# A minibinder for a Secundilactobacillus NAD(+) diphosphatase

The starting design is an 81-residue helical minibinder that lies against NAD(+) diphosphatase from Secundilactobacillus, mainly through its third and fourth helices.

Target sequence: MAVWYHNNQYCGRCGHLYEPGAGERKLVCPNCGQELFPRISPAIIVAVKRHDQILLTKYAKGYDRFALIAGFVEIGETIEGTVRREVYEETGLEVTNLQYFKSQPWGFSQSILMGFFADLANGDTYDTDDYKSDPDELAVAKWFDRDTIPTDDNNLSLTKTMISAFRTGEVQ

Starting binder: DRRLLAFLDLFEQLLKDFDDSLDDDFEDLFDELRRRIRKGEMTFLEMLRALRRHVRRGGASEKARRAFRAFFRRVIDEDPQ

Modelled complex:
């Protein structure tokens, strides 16, 4: 929080120096009375499942590690709406049975990352390669069987925790 | 600082990879963000907000939005300090 106080010294409405507020973590402008509170920016991470497969994404150049679909919650969205929107925008896929897994505070960005698993809607009736992909193949989403996912037991990120939970069968 | 500049360089490269014609508005944005970062006037969240806001403006290309999504996935996995 010291960084927050340092970076918000002056009132955005009138330009006067803020003062610490009483009884709460806030800043108060002594000239105009504006109050400023710390903010948390919500974001989701979602692992899409199909039977014993998980959908992983990767960038083809410069970064070889697989990742999960993620994005910020937009104004006016429910959390589950964000999950569905991010999956659809990235892949064209629809999901159901959203299950909250875990959350993680995300360092100095003052964000909360919320991890979900979701099932591919109509997963029993489609081709294994039936997904929307980047036309230039620079960012690709692919289905991986549970037993083909690499092991990485020293990972503390929410992304890696979720992938490991699927790989080990903690999440079916 | 140097970590923030590295993230900004990453996004610029991703943008060029997804959209090989980088418009002048992005170049001006990158110059301003680099200037503020070098002066210590910008936090990580402020940088992310500025980048996201720019790719969401009316008329912004879908390729720019896809580049930002790729960038964001990388950044949340890196756990920046």
């Amino acid at each position: 929080m010291a960084v927050w106080y340092h970076n918000n010294q002056y009132c955005g409405r009138c330009g006067h120096l803020y003062e610490p507020g009483a009884g709460e973590r806030k800043l108060v402008c002594p000239n105009c009375g504006q109050e400023l509170f710390p903010r948390i920016s919500p974001a989701i991470i979602v692992a899409v499942k199909r039977h014993d497969q998980i959908l992983l994404t990767k960038y083809a150049k410069g970064y070889d590690r697989f990742a999960l679909i993620a994005g910020f919650v937009e104004i006016g969205e429910t959390i589950e709406g964000t999950v569905r929107r991010e999956v659809y925008e990235e892949t064209g896929l629809e999901v159901t049975n959203l299950q909250y897994f875990k959350s993680q505070p995300w360092g100095f960005s003052q964000s909360i990352l919320m991890g979900f698993f979701a099932d591919l809607a109509n997963g029993d009736t489609y081709d294994t390669d039936d997904y929307k992909s980047d036309p230039d193949e620079l960012a690709v989403a692919k289905w991986f069987d549970r037993d083909t996912i690499p092991t990485d037991d020293n990972n503390l990120s929410l992304t890696k925790t979720m992938i490991s939970a699927f790989r080990t069968g903690e999440v079916q | 600082d140097r970590r923030l500049l590295a993230f900004l360089d990453l996004f610029e490269q991703l943008l060029k990879d997804f959209d090989d014609s980088l418009d002048d508005d992005f170049e001006d944005l990158f110059d301003e963000l680099r200037r503020r970062i070098r002066k210590g006037e910008m936090t990580f969240l402020e940088m992310l907000r500025a980048l996201r806001r720019h790719v969401r403006r009316g008329g912004a290309s879908e390729k720019a939005r896809r580049a930002f999504r790729a960038f964001f996935r990388r950044v949340i996995d890196e756990d920046p300090q």

The binder's F44, L48, F72, V75 and I76 gather around target W106. Its R69 and R73 pair with target E90, its D77 with target R65 and K160, and its first helix leans on target Y59.

All structures and outcomes here come from a structural model and remain plausible but untested predictions. Each candidate carries substitutions in the template, the best binder so far.

## The fourth helix and its neighbors

Binder R74 rests on target Y63, and P80 grazes target W106. What follows from R74Y with P80L?

The ranking is about the same, so the template stays. Y74 lies against target Y59, Y63 and R65 and hydrogen-bonds to their backbone, while L80 reaches target Q104 and S157. Losing binder D77's hydrogen bond to target Y63 may offset these gains.

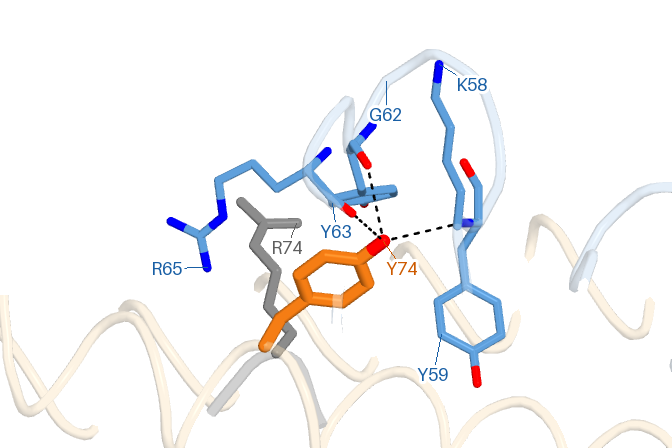
R74Y beside target Y59, Y63 and R65, with the old side chain gray, the new one orange and target residues blue. Here and below, any dashes link polar atoms that lie close in one sampled model; the text follows the consensus of the predictions, so the two can differ.

Binder L14 touches target Y59, L45 and R49 skim target S41, and R69 pairs with target E90. How do L14M, L45F, R49W and R69Q fare together?

The predicted effect is neutral. M14 keeps its contact and W49 meets target F72, but F45 only brushes the surface and Q69 gives up the salt bridge. Gains and losses may cancel.

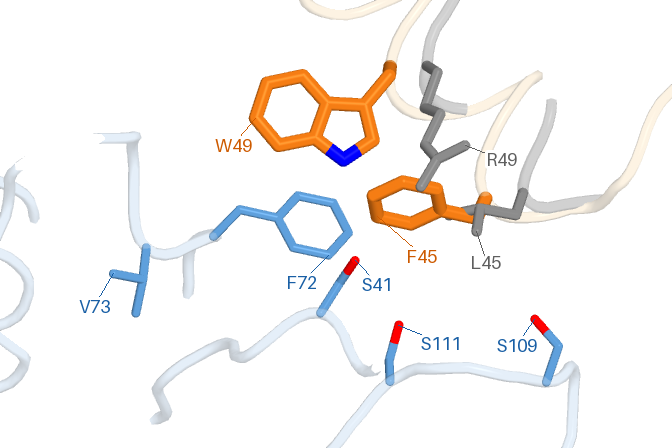
L45F and R49W near target S41, F72 and S111.

Binder I76 nestles among target I45, W106 and L113. What does trimming it with I76V do?

The candidate ranks level with the template. Valine touches the same residues, suggesting that this hydrophobic pocket does not need the extra carbon.

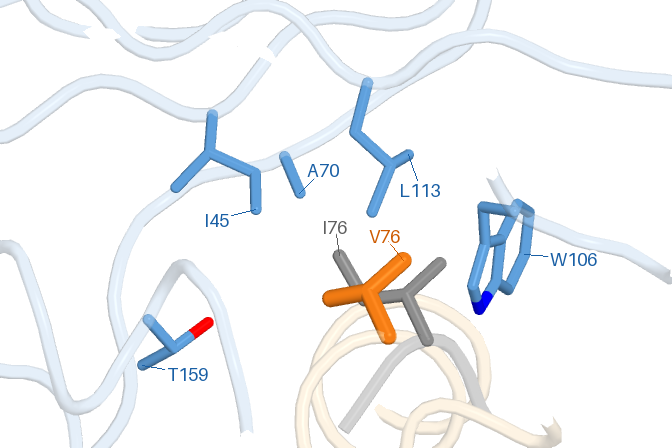
I76V among target I45, W106 and L113.

What if L14S and R49H replace the binder leucine on target Y59 and the arginine near target S41?

Predicted binding hardly changes. H49 hydrogen-bonds to target S41 and touches target F72, while S14 and binder D17 largely let go of target Y59.

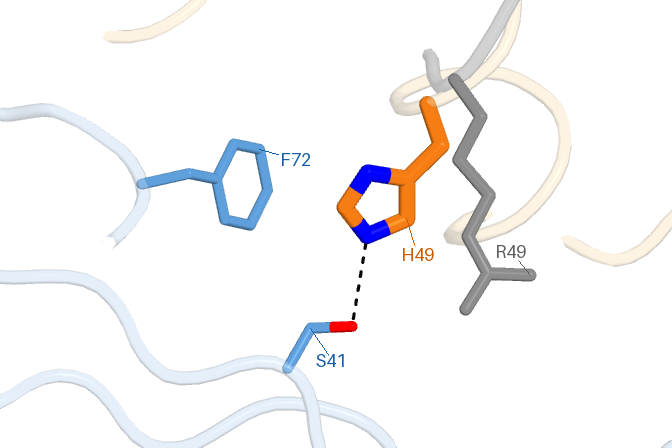
R49H beside target S41 and F72.

Binder D77 hydrogen-bonds to target Y63 and S157 besides forming its salt bridges. What happens when D77S joins L14V, R49I and R69I, at the positions facing target Y59, S41 and E90?

This candidate comes out behind in the prediction, with no reliable placement on the target. Earlier candidates tolerated changes at the other positions, making the lost D77 charge a suspect, though it is not isolated.

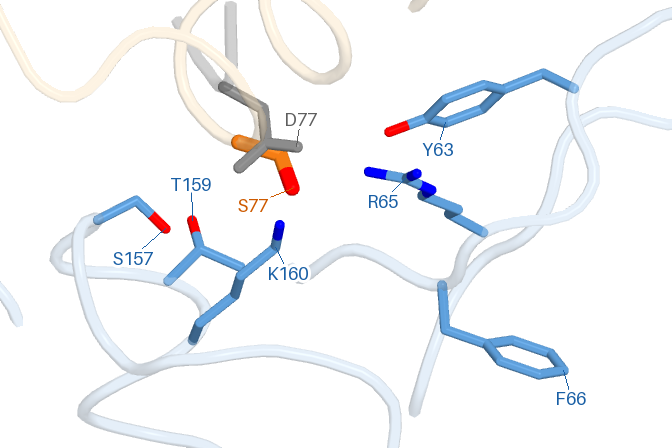
D77S near target Y63, R65, S157 and K160.

Binder R52 lies on target F72, I76 fills the pocket, D77 holds its polar network and P80 skirts target W106. How does the set R52M, I76L, D77A and P80R compare?

It ranks far lower, and the model cannot place it with confidence. Removing the aspartate may again be costly, and leucine may fit the pocket poorly, but the causes cannot be separated.

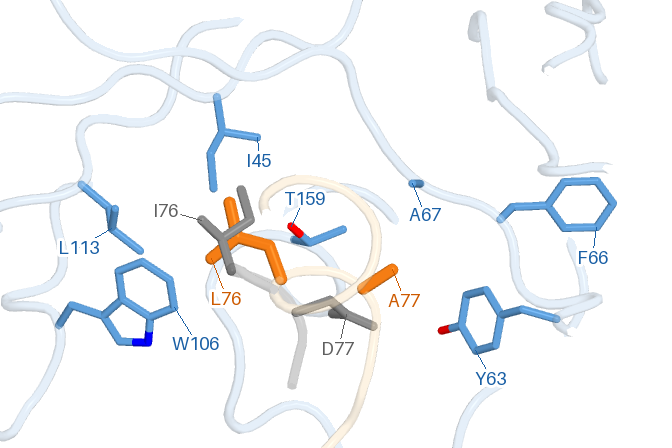
D77A and I76L near target I45, Y63, W106 and L113.

R52P replaces that same binder arginine on target F72, and Q81E alters the last residue, which grazes target F108. What is the result?

The pair is predicted to impair binding, and its position is uncertain. Proline lacks the backbone hydrogen a helix needs, so it may distort the third helix.

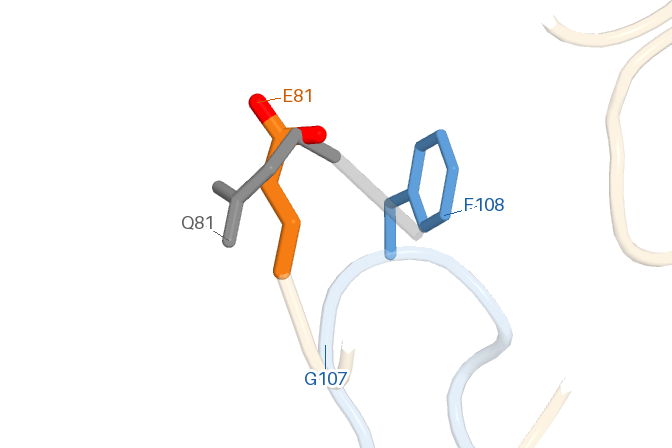
Q81E near target G107 and F108, with the variant laid onto the earlier design's pose.

Binder R66 only just reaches target D134 and P135. Does R66K matter?

The prediction is essentially unchanged, and the starting design remains the template. K66 forms a salt bridge with target D134, but such surface pairs often yield little because water competes for both charges.

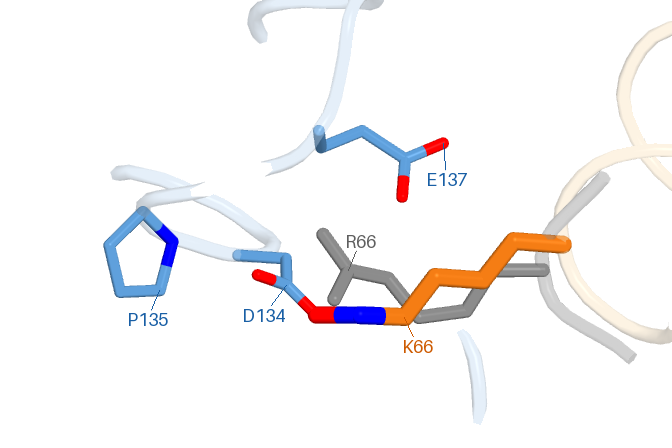
R66K near target D134, P135 and E137.

## Around target F72 and W106

Binder L45 scarcely meets target S41, while I76 occupies the pocket beside target W106. What do L45V and I76V do together?

The modelled interaction gets stronger, and this becomes the template. V45 settles on target F72 and Q110, binder T43 hydrogen-bonds to that Q110, and V76 touches target A70, W106 and L113. Since I76V alone was neutral, L45V or the pairing probably matters, perhaps by letting the third helix sit closer.

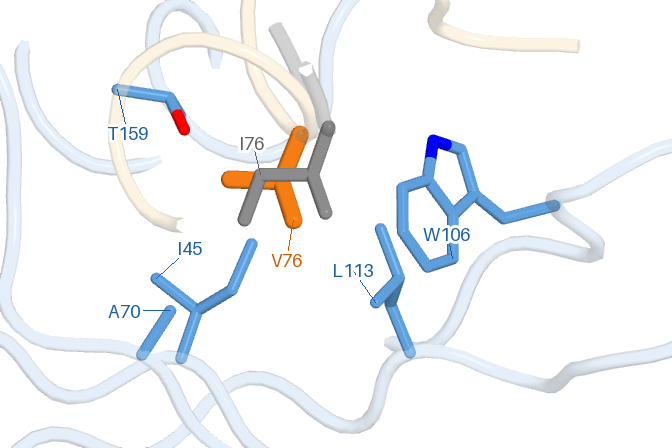
I76V near target I45, A70, W106 and L113.

Binder F72 covers target A70, G71, F72 and W106, and E78 touches target Y63. What comes of F72N with E78D?

The predicted effect is negative. N72 retains only target F72, and D78 makes no lasting contact. A small polar group probably cannot replace the ring on this nonpolar surface, although E78D may contribute.

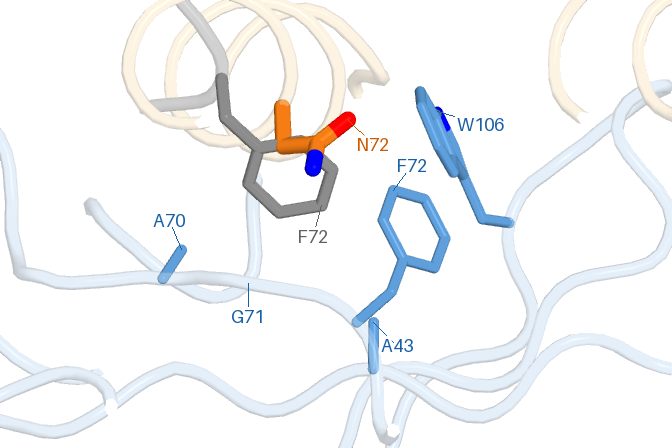
F72N near target A70, G71, F72 and W106.

## Charged contacts and the outer surface

Binder R73 engages target T57 and E90, D79 makes a backbone hydrogen bond to target W106, and D28 and E62 have no steady partners. How do D28A, E62A, R73K and D79S perform?

They come out ahead in the prediction and are all carried forward. K73 preserves the bonds to target T57 and E90, S79 brushes target W106, and binder V76 regains target I45. Shedding acidic groups may suit a target face rich in them, but no substitution can be credited alone.

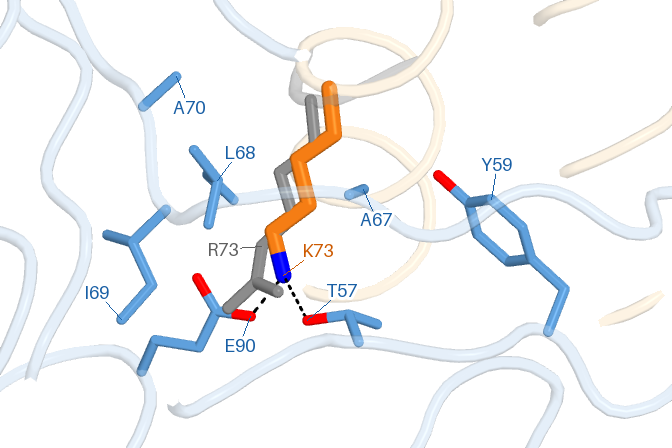
R73K near target T57, A67, L68 and E90.

Binder K73 now pairs with target E90, while R74 rests on target Y63. What if they trade identities through K73R and R74K?

The modelled interaction gets much weaker. The main contacts persist, so they do not explain the drop. Arginine served at position 73 before, which casts suspicion on K74 or the combination.

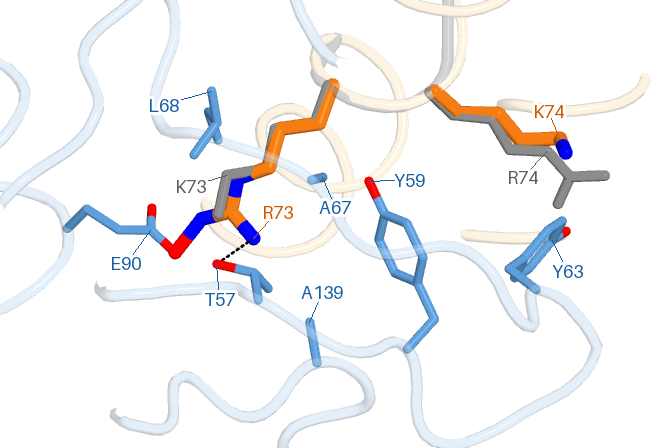
K73R and R74K near target T57, Y63 and E90.

Binder K16 has no steady contact with the target. What does K16A bring?

The ranking holds steady, and the template is kept. Alanine also stays clear of the target, consistent with a position outside the interface.

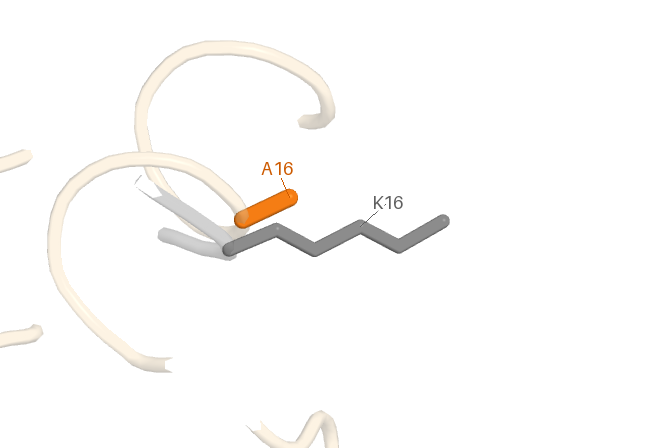
K16A, with no target residue close enough to be drawn.

Binder R52 now pairs with target E74 but sits near the like charge of target R85, and K63 pairs with target D136. What is the effect of R52Q with K63R?

Predicted binding stays about level. Both salt bridges disappear, while binder R56 switches from target E89 to E74. That substitute pairing and relief from repulsion may compensate.

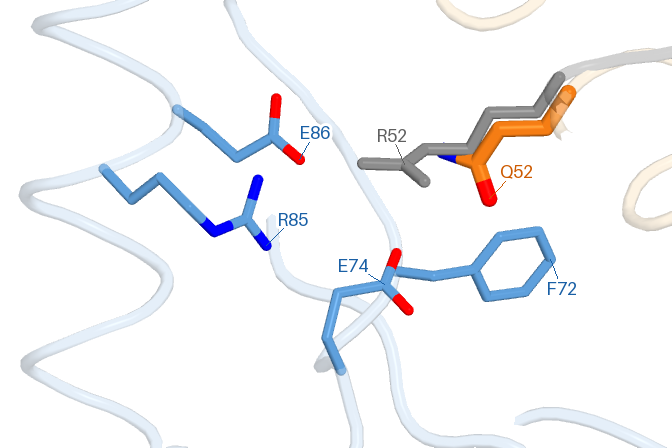
R52Q near target F72, E74 and R85.

And K63R alone, replacing the binder lysine paired with target D136?

Again the predicted effect is neutral. R63 finds no stable partner, so that salt bridge appears dispensable.

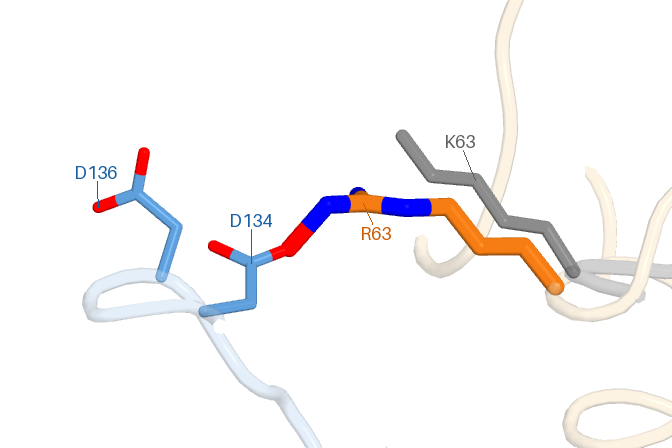
K63R near target D134 and D136.

## The first helix and the aromatic contacts

Binder F7 makes no lasting contact with the target. How does F7Q fare?

It is predicted to improve binding and joins the template. Q7 has no steady contact either, but binder L14, F18 and V45 gain target L138, D136 and G107, respectively. The effect seems indirect, perhaps a shift in how the helices pack.

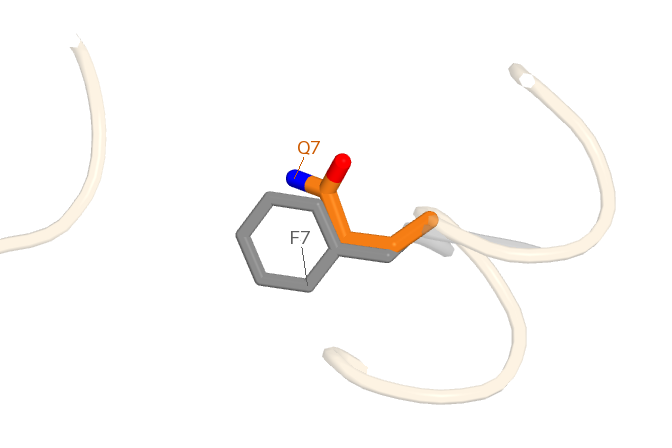
F7Q, with no target residue near enough to be shown.

Binder F44 lies against target W106 and F108. What follows from F44A?

The candidate ranks lower. Alanine loses target F108 and hardly reaches W106, suggesting that this aromatic patch needs a large side chain.

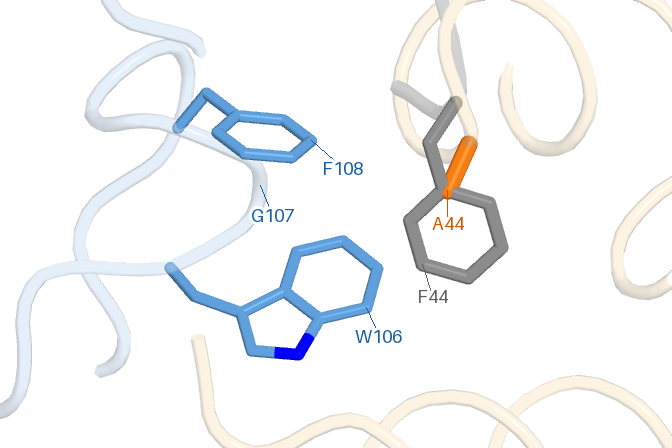
F44A beside target W106, G107 and F108.

Binder A70 touches target L138 and hydrogen-bonds through its backbone to target Y59, while binder F72 spans target A70 to F72 and W106. What happens when A70F and F72V move the bulk?

The predicted effect is strongly negative. Binder F70 reaches target T57, Y59 and Y63, but V72 keeps only target A70. As with F72N, losing the ring is a likely cause, though the new bulk may also displace the helix.

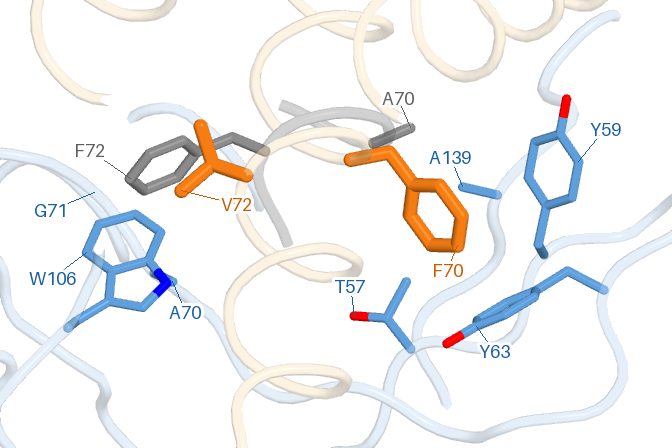
F72V and A70F near target Y59, Y63, A70 and W106.

## What the target asks of a binder

The best design is the F7Q candidate, which also carries D28A, L45V, E62A, R73K, I76V and D79S. It ranks far higher than the start, with a confidently predicted interface.

Final binder: DRRLLAQLDLFEQLLKDFDDSLDDDFEALFDELRRRIRKGEMTFVEMLRALRRHVRRGGASAKARRAFRAFFKRVVDESPQ

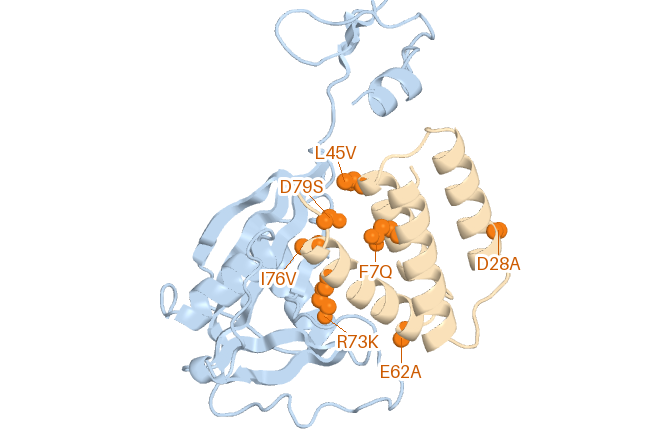
The whole final complex, with the target pale blue, the binder pale orange and side chains that differ from the start as orange spheres.

The predictions favor a hydrophobic center around target W106: aromatic rings at binder positions 44 and 72, supported by L48 and V75, with compact valines at 45 and 76. Around it, they favor a positive side chain at binder position 73 for target E90, R74 against target Y63, and D77 for target Y63, S157 and K160. Away from the contacts, glutamine is preferred to phenylalanine at binder position 7.

Extra salt bridges at the rim bring little predicted benefit. The predictions argue against shrinking binder F44 and, with less certainty because other substitutions came along, against shrinking F72, enlarging A70, neutralizing D77, combining K73R with R74K, or putting proline in the third helix.